# Side-chain swaps in a minibinder against a bacterial NUDIX hydrolase

The target was a bacterial NUDIX hydrolase with the sequence: MSNNQNISYVDRIRSKIGNDLLILVGSNVILENQDGKLLLQKRVSGKWGLPGGLLEVGESLEDTAVREVFEETGLKVEGLELINVFSGSKYHFILTNKDEIYVITALFKINQFSGMLNIDHDESIDLKFFDYCELPDNIEEEYLDYIKYYLFTREEE

The starting minibinder had the sequence: RQLTLAERIEIHTASFGRQHRRLRAEYFSARGRGDRAAEAASARRIRGLERLFRSLLADFAREANQ

The predicted pose of the binder on its target:
């Protein structure tokens, strides 16, 4: 990693502002297998979420989506399109460590990918494809928002 | 341009309706064939879709009260 000896952008800013409000920007993805099932990642917290993460300085939101999917799943994204950008007061959080954040997220549909799933055990404890009608009970609330948005706006063929 | 709350509700409801009708068609087809496993699977999927849509309607209701 180009900055593994440097503190991350977020850590640098936190060292200067403490717990005060920080605006964060990132990408998450809708990635489906050939059966139309959704890829979810079980985080070390024990909760399920969509693959993705925060942008790094210099990246487009598309770059973030591609990088995070590869890092978390081993899959190489070869095509994506923007579904929606999520922002507003419902994505304003105070974390258990008292950090205040306001998160803006771009959600992408992965149209084409290759490779084999490879779980990064440092970041997640499981990767699974789920039927939208049988999602696990413990999905983080913001990811469930994105999934519901996609499921109930997508075009039916 | 941004969609209004009403427009978003209409779009999401229409999408739910199309998917719900498809799953119900699958359910009744399986039932008519006597395929008990397919009938049960379709019934579970209908309930799952309905649960997700009810959750989405609750989100809209909260947004409307802000």
């Amino acid at each position: 990693m180009s900055n593994n000896q440097n503190i991350s952008y977020v850590d640098r800013i936190r060292s200067k502002i403490g717990n005060d409000l920080l605006i964060l920007v990132g990408s998450n993805v809708i990635l489906e297998n050939q059966d139309g099932k959704l890829l979810l990642q079980k985080r070390v917290s024990g909760k399920w979420g969509l693959p993705g993460g925060l942008l790094e300085v210099g990246e487009s939101l598309e770059d973030t989506a591609v990088r995070e999917v590869f890092e978390e799943t081993g899959l190489k994204v070869e095509g994506l399109e923007l579904i929606n950008v999520f922002s507003g007061s419902k994505y304003h959080f105070i974390l258990t460590n008292k950090d205040e954040i306001y998160v803006i997220t771009a959600l992408f549909k992965i149209n084409q990918f290759s490779g084999m799933l490879n779980i990064d055990h440092d970041e997640s404890i499981d990767l699974k494809f789920f039927d939208y009608c049988e999602l696990p009970d413990n999905i983080e609330e913001e990811y469930l928002d994105y999934i519901k948005y996609y499921l109930f706006t997508r075009e039916e063929e | 341009r941004q969609l209004t709350l009403a427009e978003r509700i209409e779009i999401h409801t229409a999408s739910f309706g199309r998917q719900h009708r498809r799953l119900r068609a699958e359910y009744f087809s399986a039932r008519g064939r006597g395929d008990r496993a397919a009938e049960a699977a379709s019934a579970r999927r209908i309930r799952g879709l309905e649960r997700l849509f009810r959750s989405l309607l609750a989100d809209f209701a909260r947004e409307a009260n802000q």

All structures and changes in binding were computed predictions, and none was checked by experiment.

## 1. Asp59 to Glu

Swapping Asp59 to Glu in the binder's second helix caused a large decrease in predicted affinity. The aspartate had formed a salt bridge with target Lys148 while lying near the like-charged target Asp145. Glutamate kept both relationships and added a salt bridge to target Lys90, so the contacts did not explain the loss. The starting design was retained.

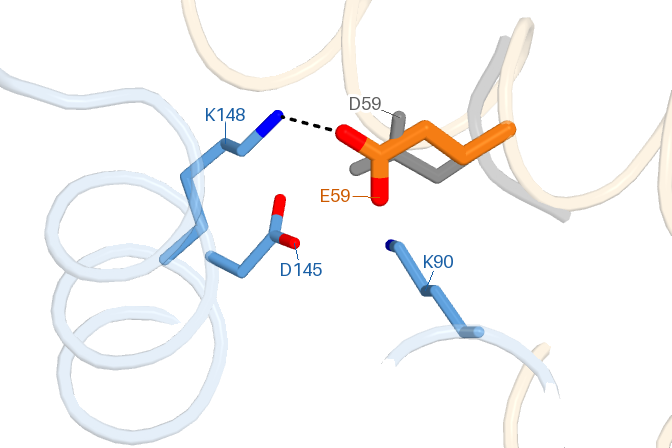
Asp59 to Glu beside target Lys90, Asp145 and Lys148, with the old side chain in gray, the new one in orange and target residues in blue. Throughout, dashed lines are the polar contacts of just the one model drawn; the discussion ignores those that don't recur across predictions.

## 2. Phe60 to Trp

Predicted affinity increased when Phe60, in the second helix, was changed to Trp. Neither aromatic side chain made lasting contact with the target. Elsewhere, however, binder Gln2 gained a hydrogen bond to the backbone of target Val85, and binder His12 gained one to target Thr153. The larger ring may have acted indirectly, by adjusting how the binder sat. This variant became the best design so far.

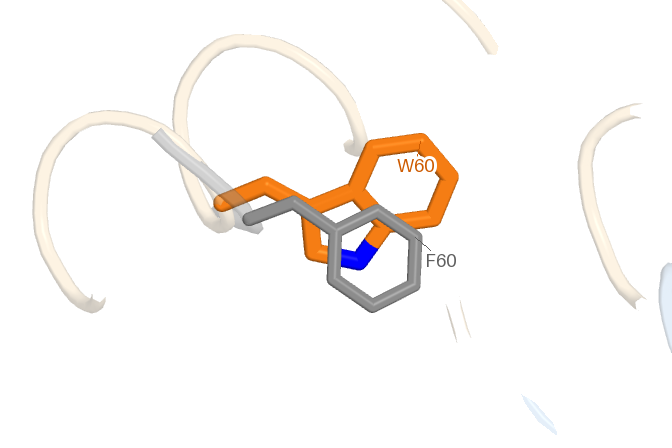
Phe60 to Trp, with no target residue near enough to be drawn.

## 3. Leu3 to Ile and Ser15 to Gln

The next variant combined Leu3 to Ile, in the N-terminal loop, with Ser15 to Gln, in the first helix, and its predicted affinity decreased sharply. Isoleucine lost the leucine's contact with target Tyr149. Glutamine still lay against target Phe152, but hydrogen-bonded to the target backbone at Arg154 instead of Phe152. Binder Gln2 also lost its bond to target Val85, and binder Gln19 let go of target Glu156. The effects of the two swaps could not be separated, and neither was kept.

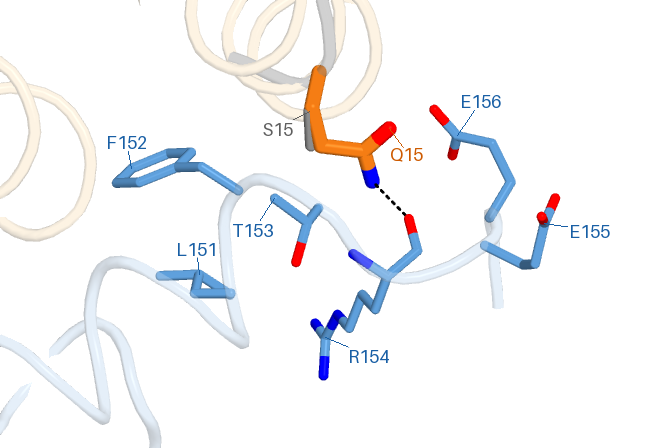
Ser15 to Gln alongside the target stretch from Leu151 to Glu156.

## 4. His12 to Asn

Changing His12 to Asn in the first helix left predicted affinity about the same. Asparagine preserved the contact with target Phe152 and the hydrogen bond to its backbone, while giving up the histidine's interactions with target Tyr149 and Thr153. This suggested that a smaller polar residue could suffice if it still engaged Phe152. The swap was not carried forward.

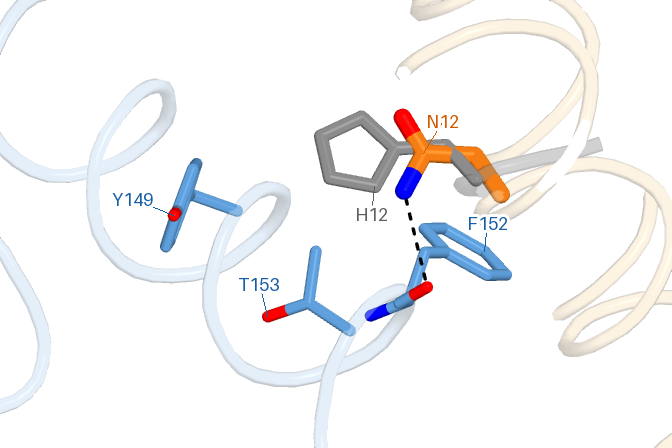
His12 to Asn with target Tyr149, Phe152 and Thr153.

## 5. Leu52 to Val

A large decrease in predicted affinity followed the swap of Leu52 to Val in the second helix. Leucine had rested against the hydrophobic side chains of target Leu135 and Phe152, whereas valine met target Lys148 and Phe152. The shorter side chain probably left the surface at Leu135 poorly covered, and its branching close to the backbone is also less suited to a helix. Leucine stayed.

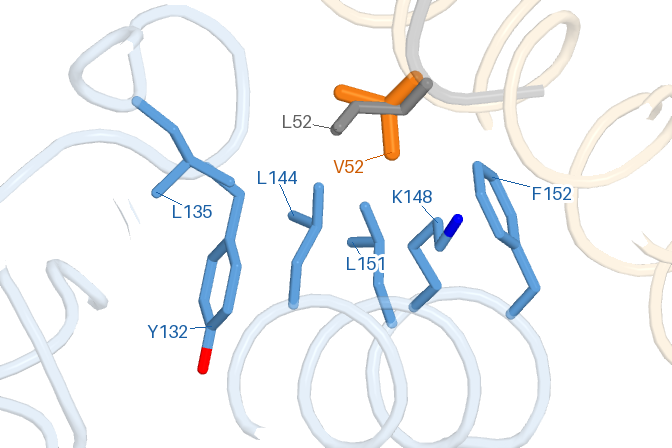
Leu52 to Val among target residues including Leu135, Lys148 and Phe152.

## 6. Ser15 to Phe

With Ser15 changed to Phe in the first helix, predicted affinity decreased greatly. Serine had fitted against target Phe152 and hydrogen-bonded to its backbone. The variant could not be placed reliably on the target, so its contacts were unknown. A phenyl ring offers no hydroxyl for that bond and may have been too bulky for so close an approach. The swap was discarded.

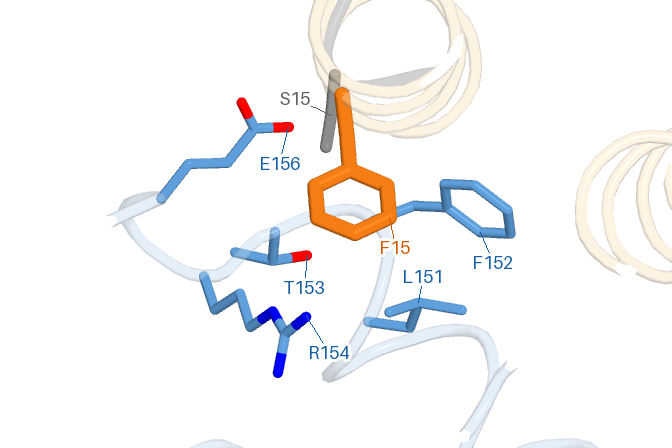
Ser15 to Phe, superimposed on the earlier design's pose, near target Leu151, Phe152, Thr153, Arg154 and Glu156.

## 7. Ala25 to Arg and Ala41 to Lys

Together, Ala25 to Arg in the first helix and Ala41 to Lys in the second increased predicted affinity. Neither position engaged the target consistently before or after, so direct contacts gave no explanation. Added positive charge might have complemented the target's acidic residues at a distance, but neither swap could be credited alone. Both joined Trp60 in the best design so far.

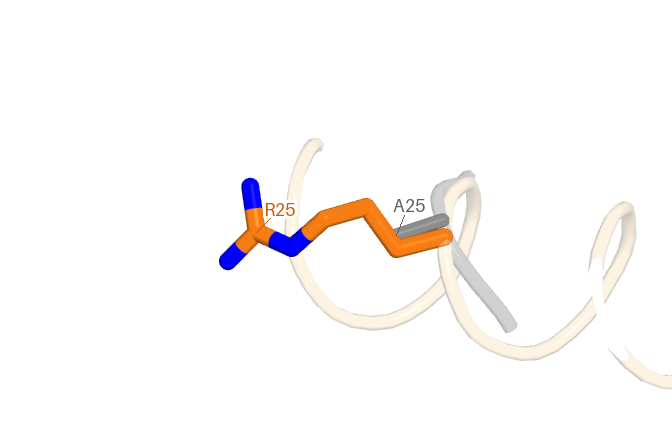
Ala25 to Arg, with no target residue within drawing range.

## 8. Ser15 to Phe with Arg25 and Lys41 present

Ser15 to Phe was tried again on the updated design and produced a steep decrease in predicted affinity. As before, the serine had touched target Phe152 and bonded to its backbone, and the phenylalanine variant yielded no trustworthy binding arrangement. The new charges apparently did nothing to make the ring acceptable, and serine was retained.

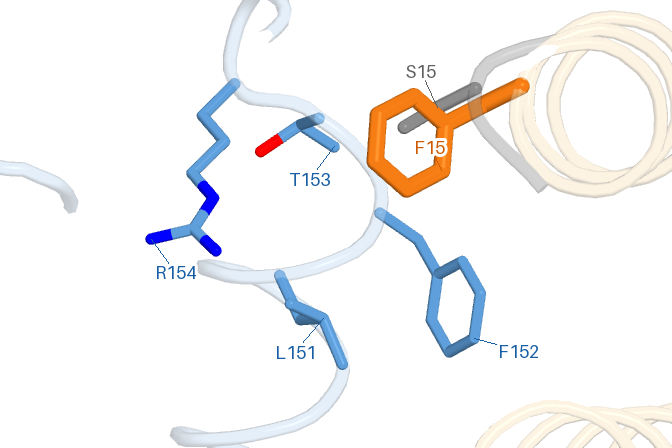
Ser15 to Phe beside target Leu151, Phe152, Thr153 and Arg154.

## 9. Gln19 to Asp

Swapping Gln19 to Asp in the first helix decreased predicted affinity by a wide margin. Glutamine had donated a hydrogen bond to the backbone of target Leu151 and lain against target Glu156. Aspartate, shorter and lacking the amide donor, lost these interactions and put a negative charge near Glu156, where repulsion was likely. Binder Ser15 picked up a bond to the Leu151 backbone, evidently without making up the difference. The variant was set aside.

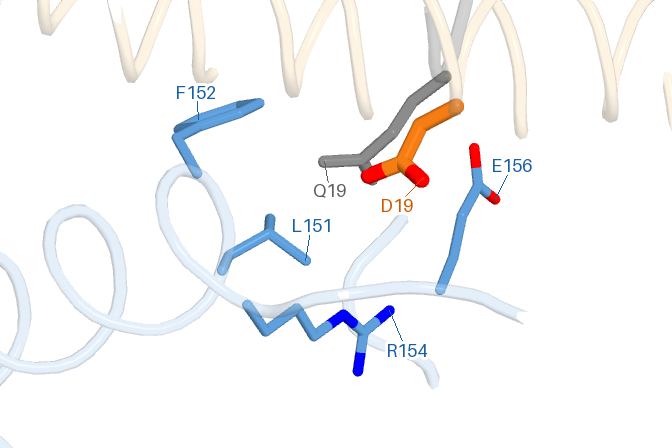
Gln19 to Asp with target Leu151, Phe152, Arg154 and Glu156.

## 10. His12 to Gln

An increase in predicted affinity accompanied the swap of His12 to Gln. Histidine had contacted target Tyr149 and Phe152 and hydrogen-bonded to target Thr153; glutamine settled against Phe152 and Thr153. Binder Ile11 also came to rest on Thr153, although binder Arg22 now lay near the like-charged target Arg154. Being longer than asparagine and more flexible than histidine, glutamine may have let the first helix fit this patch more closely. The variant became the best design so far.

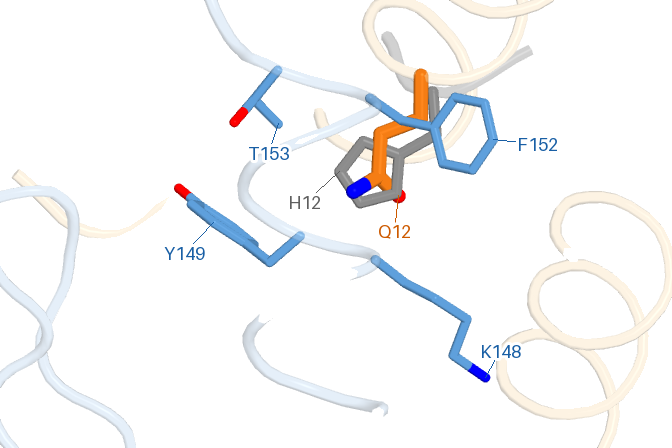
His12 to Gln next to target Lys148, Tyr149, Phe152 and Thr153.

## 11. Ser15 to Met and Gln66 to Leu

Pairing Ser15 to Met with Gln66 to Leu, at the binder's C-terminus, decreased predicted affinity. Methionine kept the contact with target Phe152 and extended to target Glu156, while binder Gln19 lost its hydrogen bond and packing with that glutamate. Leu66 gave up the glutamine's faint contact with target Ser89. Methionine may have crowded out Gln19, though the paired swaps left the cause uncertain. Neither was adopted.

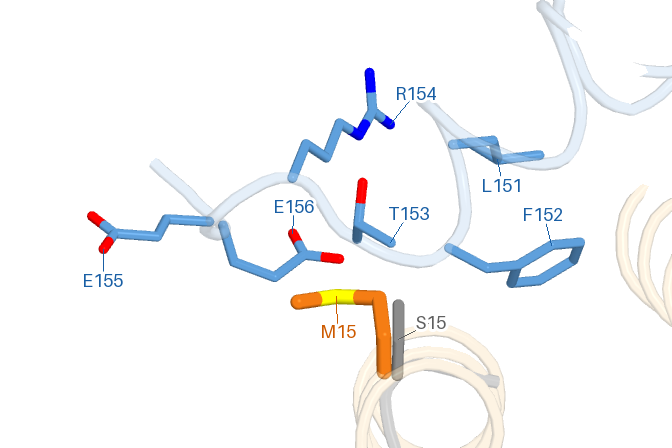
Ser15 to Met against target residues Leu151 through Glu156.

## 12. Arg22 to Met

The variant carrying Arg22 to Met, in the first helix, showed a decrease in predicted affinity. Arginine had formed a salt bridge with target Glu156 despite the nearby positive charge of target Arg154. Methionine only grazed target Glu157, and binder Gln19 lost its hold on Glu156 as well. The polar interactions around Glu156 seemed to be worth more than relief from repulsion, and arginine remained.

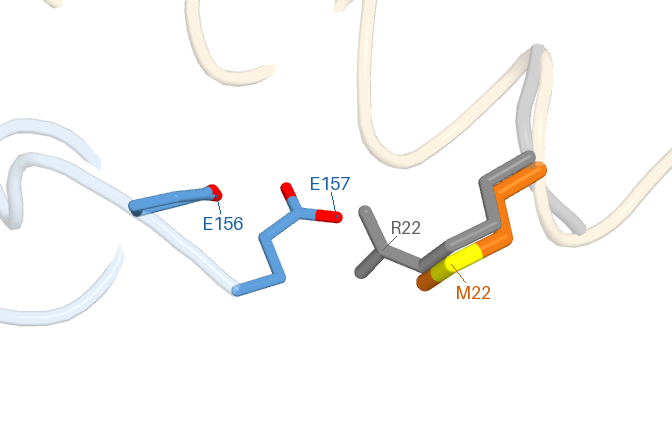
Arg22 to Met with target Glu156 and Glu157.

## 13. Gly48 to Pro

Changing Gly48 to Pro in the second helix strongly decreased predicted affinity. Glycine had made glancing contact with target Cys133, and no dependable bound structure emerged for the variant. Proline lacks the backbone amide hydrogen needed within a helix and may have distorted the segment carrying binder Leu49 and Leu52. The best design so far was unchanged.

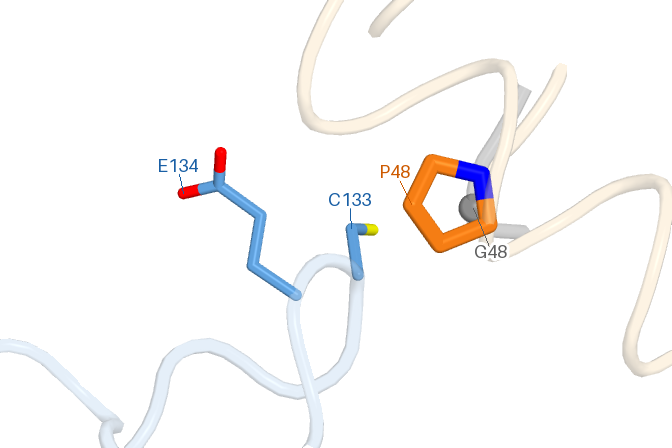
Gly48 to Pro, overlaid on the earlier design's pose, beside target Cys133 and Glu134.

## 14. Ile46 to Val

Ile46 to Val, also in the second helix, made essentially no difference to predicted affinity. Neither residue had a persistent partner on the target, consistent with tolerance of a slightly smaller side chain. Binder Gln19 lost its packing against target Glu156 at no evident cost. Isoleucine was kept.

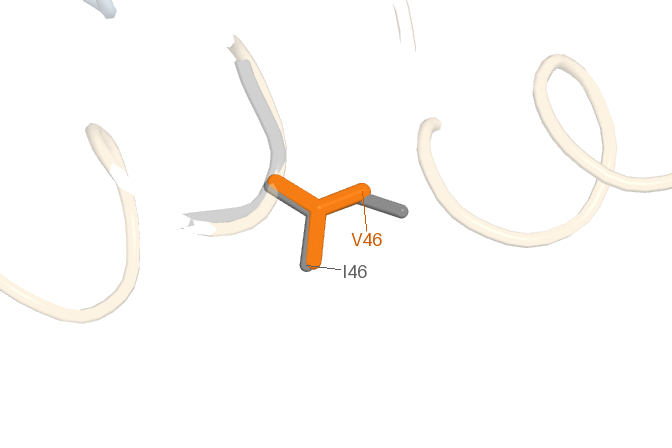
Ile46 to Val, with no target residue close enough to appear.

## 15. Leu52 to Glu

When Leu52 was swapped to Glu, predicted affinity decreased drastically. Leucine had covered target Leu135 and Phe152, whereas the variant's position on the target was too uncertain to assign contacts. Burying a carboxylate against these nonpolar residues would probably be costly. Taken with the valine result, this pointed to a need for both hydrophobicity and reach, and Leu52 was retained.

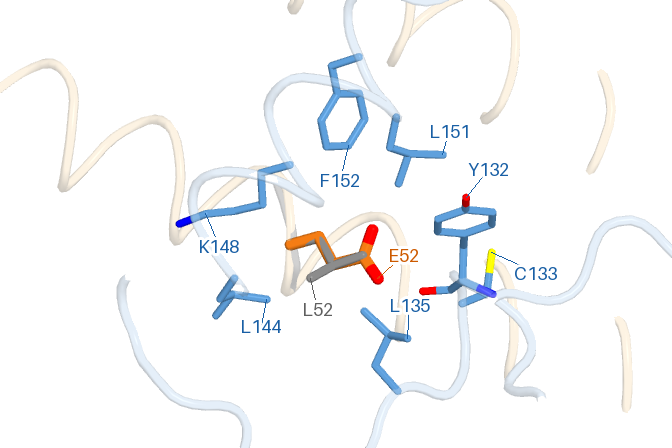
Leu52 to Glu, placed on the earlier design's pose, among target residues including Leu135, Lys148 and Phe152.

## 16. Gly48 to Ala and Ser55 to Asn

Two swaps in the second helix, Gly48 to Ala and Ser55 to Asn, jointly gave a large decrease in predicted affinity. Glycine had brushed target Cys133 and serine had hydrogen-bonded to target Lys148, but the new complex could not be modelled with confidence. Both swaps added bulk where space may have been tight. Either or both could have been responsible, and neither was carried forward.

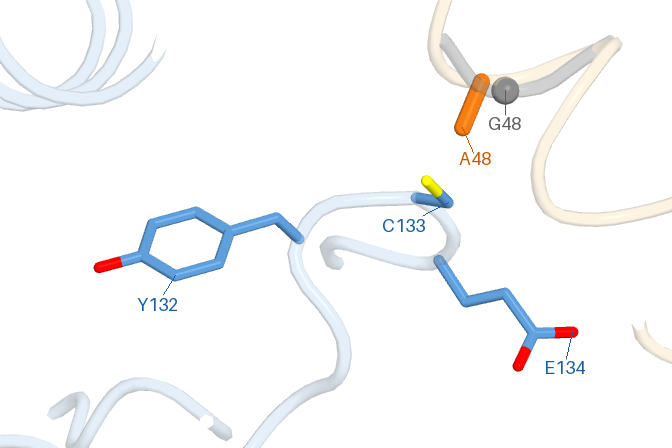
Gly48 to Ala, superimposed on the earlier design's pose, near target Tyr132, Cys133 and Glu134.

## 17. Gln12 to Ala

Trimming Gln12 to Ala decreased predicted affinity. Where glutamine had fitted against target Phe152 and Thr153, alanine scarcely reached Phe152. Binder Gln2 also lost its hydrogen bonds to target Asn84 and Val85, while binder Leu52 gained contact with target Lys148 and binder Glu63 formed a salt bridge with target Lys90. Since histidine, asparagine and glutamine had all engaged Phe152 more fully, a methyl group was probably too small here. Gln12 stayed.

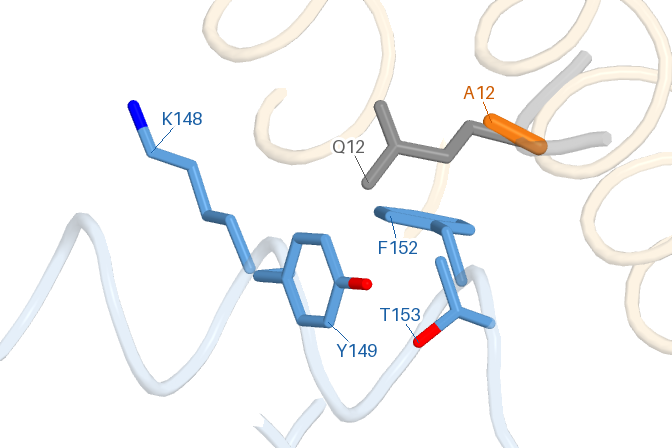
Gln12 to Ala with target Lys148, Tyr149, Phe152 and Thr153.

## 18. Arg8 to Val

The swap of Arg8 to Val in the first helix led to a decrease in predicted affinity. The long arginine side chain had lain against target Tyr149, whereas valine made no sustained contact, presumably for lack of reach. Binder Gln2 again lost its bonds to target Asn84 and Val85, and a new salt bridge between binder Glu63 and target Lys90 did not appear to compensate. The swap was dropped.

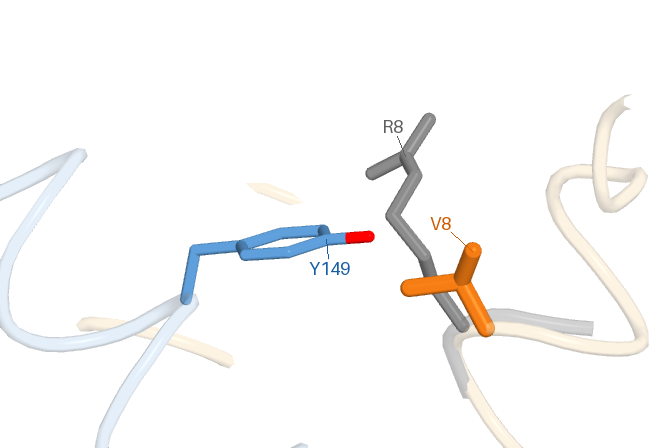
Arg8 to Val beside target Tyr149.

## The final design and the target's preferences

The best design overall was variant 10, with the sequence: RQLTLAERIEIQTASFGRQHRRLRREYFSARGRGDRAAEAKSARRIRGLERLFRSLLADWAREANQ

It carried Phe60 to Trp, Ala25 to Arg, Ala41 to Lys and His12 to Gln. Its predicted affinity was greatly increased over the start, and its interface was modelled with confidence.

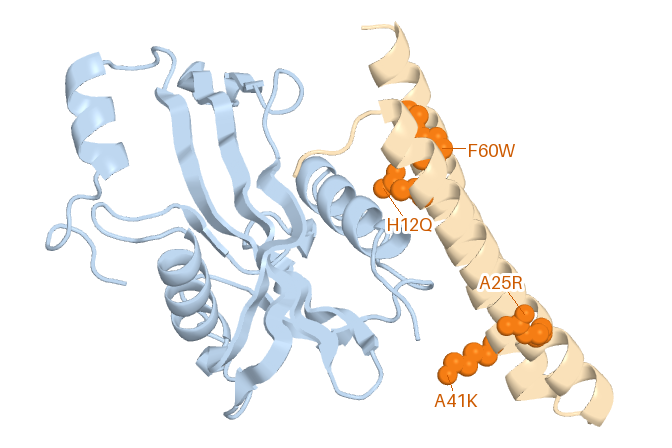
The final complex, with the target in pale blue, the binder in pale orange and the side chains that differ from the start as orange spheres.

The predictions favored a binder that surrounded target Phe152 with both helices, using hydrophobic Phe16, Leu49, Leu52, Phe53 and Leu56 together with polar Gln12 and Ser15. Among the residues tried, they preferred leucine at binder position 52, where it also reached target Leu135, glutamine at 12 and the small serine at 15. Nearby, binder Ile11 met target Thr153, and the long binder Arg8 reached target Tyr149.

Around this center, the predictions favored complementary polar groups. Binder Gln19 supplied an amide for the target Leu151 backbone and, with binder Arg22, held target Glu156. Binder Arg44 and Arg45 paired with target Glu134 and Asp131, binder Ser55 and Asp59 engaged target Lys148, and binder Gln2 bonded to target Asn84 and Val85, although several of these positions were never varied. Away from direct contact, Trp60 and the Arg25 and Lys41 pair were favored in the binder for reasons that remained unclear.

The computed outcomes argued against bulk at binder position 15, negative charge at 19 or 52, proline at 48, loss of the positive charge at 22, valine at 8 or 52, and alanine at 12. They also disfavored lengthening Asp59 to Glu, where an added salt bridge came with much lower predicted affinity.